# Designing a minibinder against a type I restriction-modification specificity protein

The site is a long, exposed helix on a type I restriction modification DNA specificity domain-containing protein from Alphaproteobacteria. Its leucine, isoleucine and methionine side chains are interspersed with lysine, arginine and glutamate, so a binder must cover an oily strip while accommodating the charges beside it. All structures and binding effects described here are inferred by computation, and none is observed experimentally.

Target sequence: MPYRLADVCNVLSGFTARERLEEDAGGVLTIQMRDVTDSATVNPALLMKSTFGGAMERYLAGAGDVVFRSRGERNAAAYLDDRFVEPAVAVLPILILRPKAGVVPEYLAWAINRPEAQRHFDSDARGATIRMIPKASIESLVLEIPDVATQKKVAKIDALSRREAELTMELMEMRRQLIAYCLQSQIKNVPDNGKAGRK

Starting binder, 81 residues: MSKFFFFFGDNIAKEILMKLGIYEGKIQMEVNGDSADFKISLRNISGKEFSETITVSLDDDDEDDLDEQIREFFRKIEKSQ

The two are predicted to dock like this:
Amino acid sequence: MPYRLADVCNVLSGFTARERLEEDAGGVLTIQMRDVTDSATVNPALLMKSTFGGAMERYLAGAGDVVFRSRGERNAAAYLDDRFVEPAVAVLPILILRPKAGVVPEYLAWAINRPEAQRHFDSDARGATIRMIPKASIESLVLEIPDVATQKKVAKIDALSRREAELTMELMEMRRQLIAYCLQSQIKNVPDNGKAGRK
Amino acid sequence: MSKFFFFFGDNIAKEILMKLGIYEGKIQMEVNGDSADFKISLRNISGKEFSETITVSLDDDDEDDLDEQIREFFRKIEKSQ
């Protein structure tokens, strides 16, 4: 059954930072554009902490939320898992997508990252210099929301597929490093007319 | 980037594969109903091949440690040499 995104989650704006954020170890975890990548997750151990004035509480995201990057060429969604033992402030242009009952956050992130959803955002993108996805475009995205068991299965397959790709890249990089090592060894061991340095 | 070490959790997988002379590797996932199979194929510089299939449940809410099972496969190969 198709649903509009606004009907299945609350779409909340991030905090408007008027000044450059400064790291403060006693502050609050902070999610910025650079923290929302194609990995579909946010690692709280990598987030900076900062101090915020004013009413920051309405901009807090935590486990079970999805964050969306509304600016730039990559409009990725990432979910916050139970590694978030404390909440984080989402800073514009990050939006908070808070799923309602019956919507699995991991599934929601997957659905938003699909090519069909990304084409929807592309058709609504604004800005000649810096590409922006309007909040209304996000809210009007049409999604299929199957039962929770199906949502969880889809999300797990996507996560495993992402892990497969990561491991493949790691094996390829190892191969490149080993080949470089072998080539170095072959150069050192090439015999000549007794004039070559050994080793 | 040193992303390889982060994804395996430490240097141990890289050290084992380098020690064994593994220069070619492939991993491929296949979804089979309620499970996913990860087929891992490695080949060392002498042309010897090693393979393993690791199965992960798709119905389990608990996270299976795919990386730990892969690491154990590498340790088994190392011990067999």

Each step makes substitutions in the incumbent, the best binder so far. Residues numbered above 150 belong to the target, and the others to the binder unless stated.

## 1. F6N+M18K+D59L

Helical M18 rests against target L178. Of the two loop residues, D59 grazes K153 and F6 has no persistent target contact. The variant ranks better and becomes the incumbent. None of the new side chains engages the target consistently, so contacts do not explain the gain, and no single substitution can be credited.

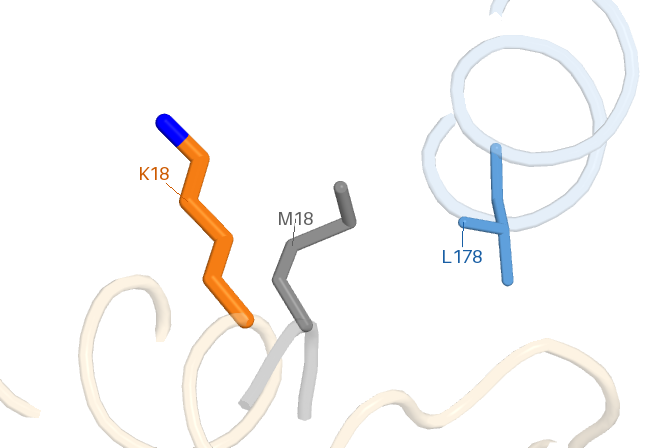
M18K beside target L178, with the old side chain gray, the new one orange and target residues blue. Here and below, any dashes link polar atoms that lie close in one sampled model; the discussion ignores those that don't recur across predictions.

## 2. F38L

F38, on the second strand, lies against target L160. Leucine scores far below the incumbent. It only brushes E164 and L167, and binder I27 loses T168, although L42 and L58 gain contacts. The smaller side chain probably cannot fill the space over L160.

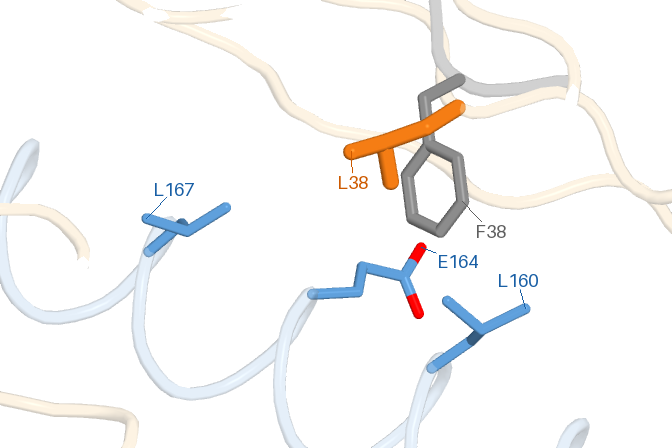
F38L with target L160, E164 and L167.

## 3. F38M

Methionine now replaces the same ring over L160. The variant ranks worse and is set aside, though it loses less than leucine does. M38 reaches L160 and E164, while I27 again loses T168. A long, flexible chain may preserve the hydrophobic contact without matching the ring's broad, rigid face.

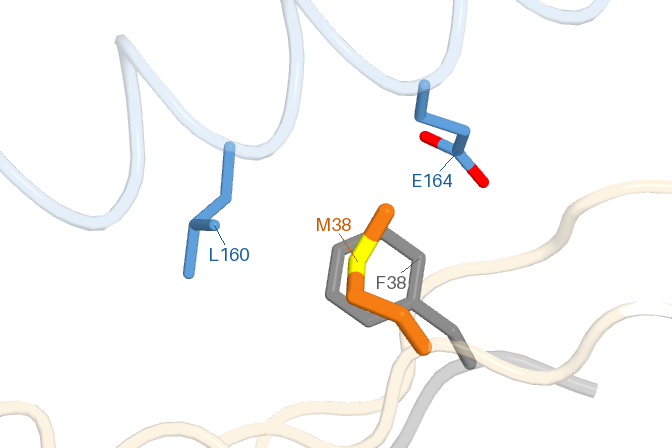
F38M with target L160 and E164.

## 4. I27H

I27, on the first strand, covers target L167, T168 and L171. This variant comes out far behind in the prediction. Histidine hydrogen-bonds to T168 and to the backbone of E164 and T168, but gives up L171, and the binder moves on the helix. The new bonds apparently fail to compensate for placing a polar ring on a largely hydrophobic patch.

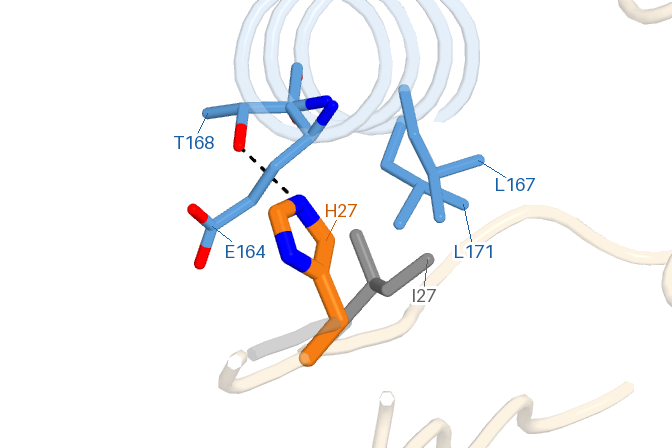
I27H with target E164, L167, T168 and L171.

## 5. Y23I

Y23, also on the first strand, contacts target L178 and makes a backbone hydrogen bond to R175. Isoleucine scores above the incumbent and is carried forward. It retains L178 without that bond, and the binder settles differently: F8 gains R163 and E166, L42 gains L171, and F7 leaves L167. A compact aliphatic group may suit L178, though the benefit could equally come from the repositioning.

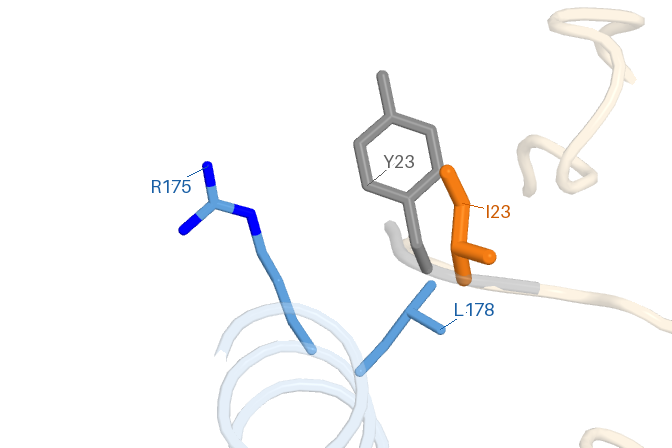
Y23I with target R175 and L178.

## 6. N11K

N11, in the first helix, lightly touches target E170. The ranking is essentially unchanged, and asparagine stays. Lysine makes no lasting contact despite the nearby carboxylate, and binder F8 trades E166 for E170. An opposite charge in the vicinity evidently does not guarantee a salt bridge.

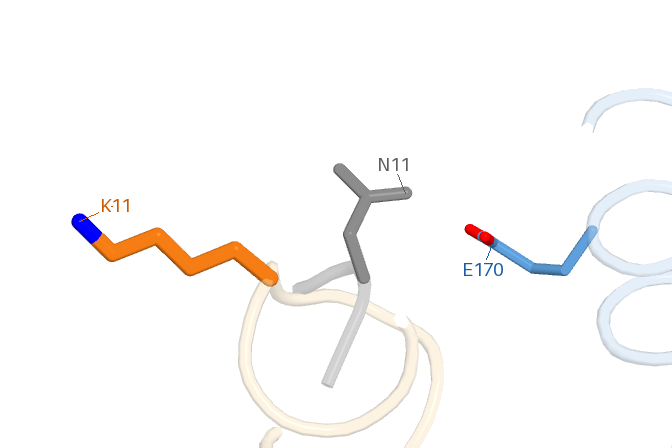
N11K with target E170.

## 7. V31I

V31, on the first strand, meets target I157. The variant scores level with the incumbent and is not adopted. Isoleucine makes the same contact, which suggests that the extra carbon fits but buries little more surface.

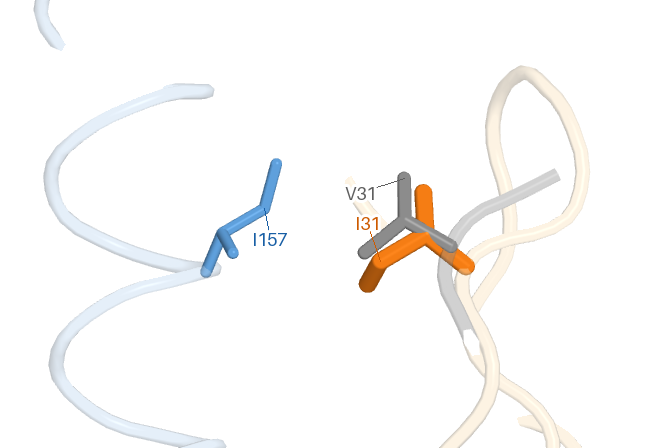
V31I with target I157.

## 8. D62W+D67A+I70D

Loop residue D62 skims target K156. In the second helix, D67 forms a salt bridge with R163 and I70 just reaches L167. The combination ranks far worse, and the prediction cannot place the binder reliably. Removing the partner of R163, introducing a carboxylate near L167 and adding a bulky indole could each contribute, but their effects cannot be separated.

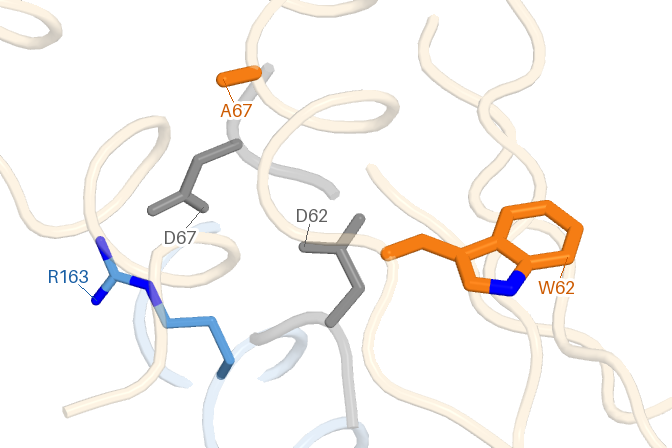
D62W and D67A with target R163.

## 9. I27L+M29F+L42A

I27 contacts target E164, L167 and T168, and L42, on the second strand, contacts L171. M29 spans L160, S161 and E164, with a backbone hydrogen bond to E164. Together the substitutions score far below the incumbent. F29 adds I157 but lacks the hydrogen bond, L27 drops T168, and A42 no longer reaches the target. The binder also shifts, and F8 loses R163, E166 and L167. Side-chain shape seems to matter even when all the replacements are hydrophobic, although no one substitution is isolated.

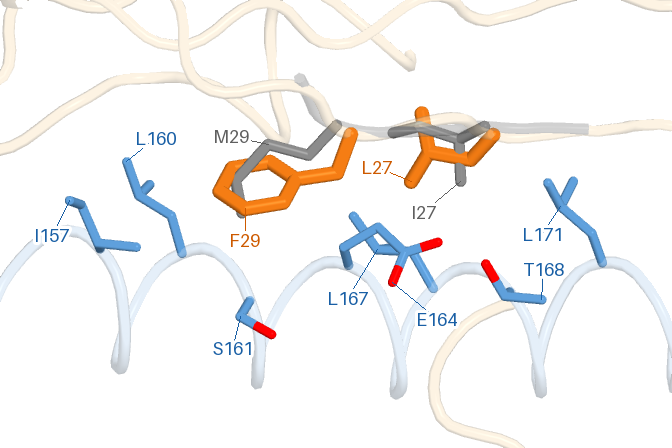
M29F and I27L with target I157, L160, S161, E164, L167, T168 and L171.

## 10. F38K

Lysine replaces the phenyl ring that covers target L160. The prediction puts this variant far behind and yields no dependable binding arrangement. Burying a charge against leucine is probably costly, even with E164 nearby. All three replacements of F38 are consistent with a preference for a large, flat, nonpolar group.

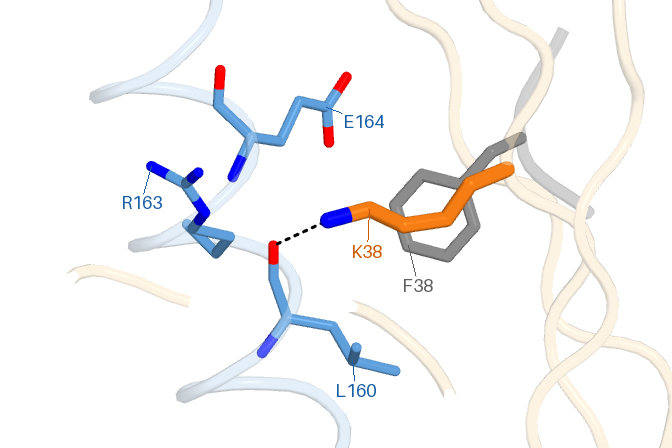
F38K with target L160, R163 and E164.

## 11. K14A+I23V+M29Q

K14, in the first helix, lies along target E170 and M174. I23 meets L178, and M29 covers L160, S161 and E164. The variant ranks far worse. A14 loses both contacts, whereas V23 keeps L178. Q29 retains L160 and the backbone bond, and adds hydrogen bonds to S161 and E164. Reduced nonpolar coverage may outweigh those bonds, but the loss cannot be assigned to one position.

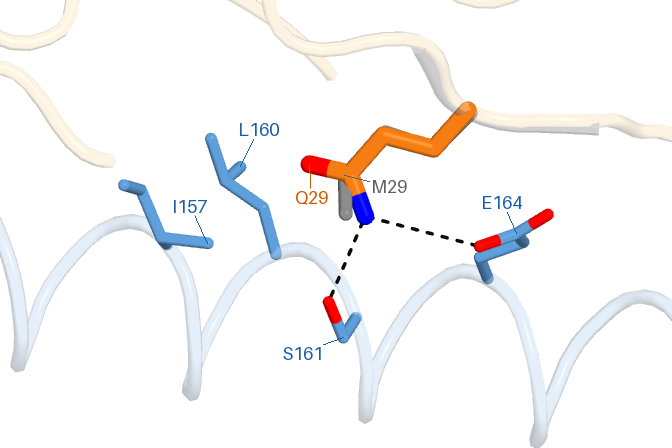
M29Q with target I157, L160, S161 and E164.

## 12. F4H

F4, in the N-terminal loop, has no regular partner on the target. Histidine comes out ahead in the prediction, giving a new incumbent. H4 lies against R163 and the binder repositions. F5 gains a backbone hydrogen bond to R163, while F7 gains L167 and a backbone bond to E170. F8 relinquishes R163, E166 and L167. A polar ring plausibly suits this charged edge and lets the neighboring backbone engage the helix.

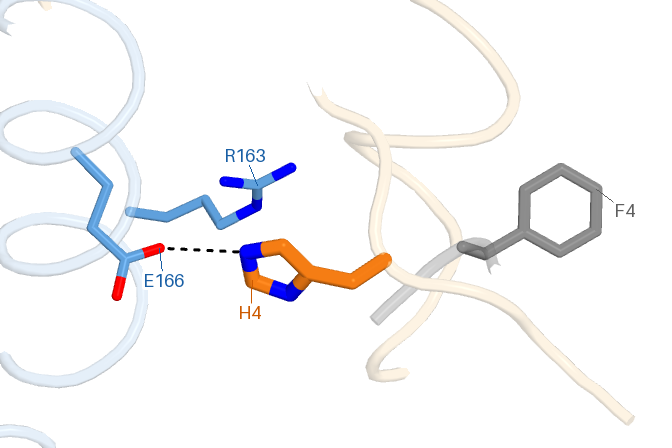
F4H with target R163 and E166, the old binder superimposed on the new pose.

## 13. L58M

Loop residue L58 nestles against target K153 and I157. Methionine scores far below the incumbent. It extends to K156 and L160 as well, yet H4 and F5 both lose R163, and F7 loses L171. The longer chain may disturb the fit farther along the helix, offsetting its wider local reach.

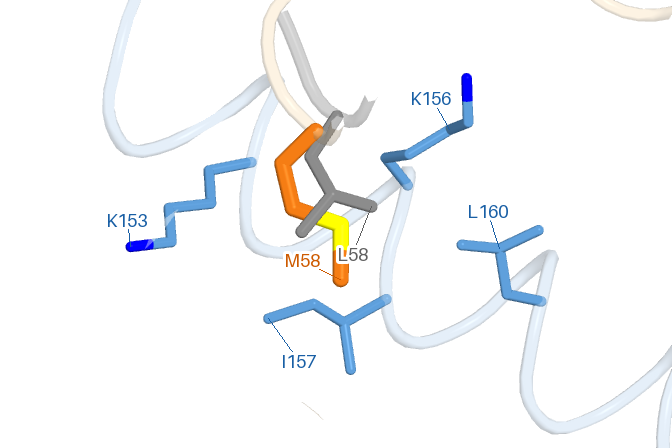
L58M with target K153, K156, I157 and L160.

## 14. R71K

R71, in the second helix, makes no sustained contact with the target. The two designs rank about equally, so arginine remains. Lysine also stays clear of the target and preserves the charge, which probably accounts for the neutral result.

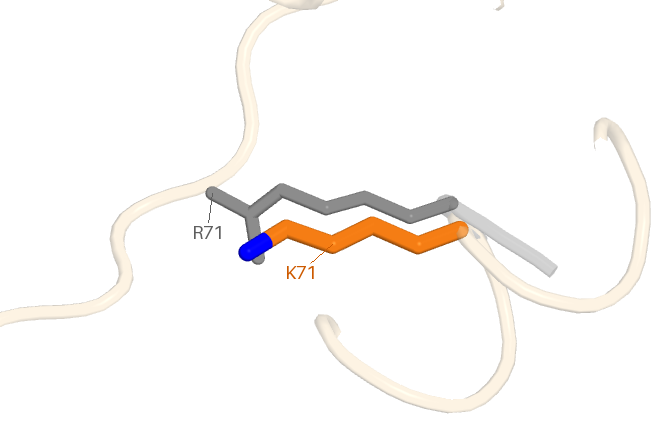
R71K, with no target residue near enough to be drawn.

## 15. Q28N

Q28, on the first strand, makes only glancing contact with target E164. Asparagine ranks worse and is not kept. Its own contact is equally marginal, but F7 loses E170, including the backbone bond, while F8 gains L171. Local contacts do not explain the decline, and the effect may be indirect.

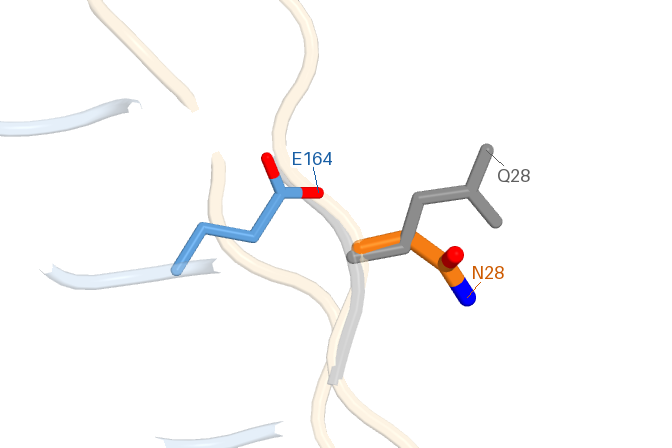
Q28N with target E164.

## The best design and what the target favors

The best design comes from step 12 and carries F4H+F6N+M18K+Y23I+D59L. It ranks far better than the starting binder, and its interface is predicted with confidence.

Final binder: MSKHFNFFGDNIAKEILKKLGIIEGKIQMEVNGDSADFKISLRNISGKEFSETITVSLLDDDEDDLDEQIREFFRKIEKSQ

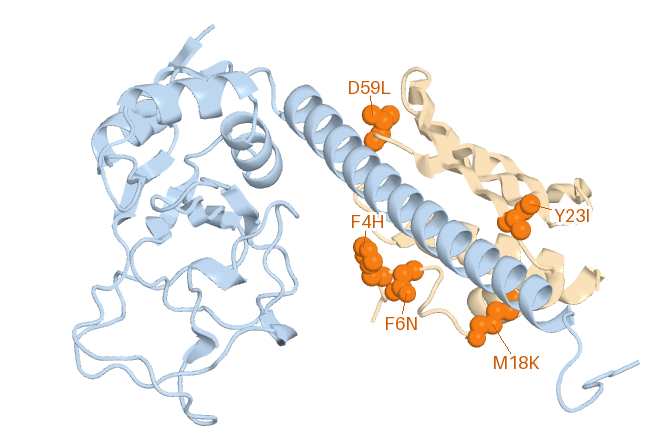
The final complex, with the target pale blue, the binder pale orange and side chains that differ from the start shown as orange spheres.

The predictions favor continuous nonpolar coverage of the target helix. Binder V31 and L58 cover I157, while M29, F38 and V56 cover L160. F5, F7 and I27 meet L167, the last two also reaching L171, and F8 and L17 meet M174. Phenylalanine is preferred at 38, isoleucine at 27 and leucine at 58. Position 31 accepts valine or isoleucine, and isoleucine is favored over tyrosine at 23. Methionine is the cautious choice at 29, where replacements appear only in combinations.

The charged borders take complementary polar groups. Binder D34, D60 and D67 form predicted salt bridges with target K153, K156 and R163, respectively, and H4 lies beside R163. Backbone hydrogen bonds, including those from F5 to R163, F7 to E170, M29 to E164 and, in the final model, I23 to R175, probably help hold the register.

The predictions argue against shrinking or charging position 38, making 27 polar, lengthening 58 or shortening 28. Extra hydrogen bonds or wider local contact are not enough when the fit elsewhere along the helix suffers.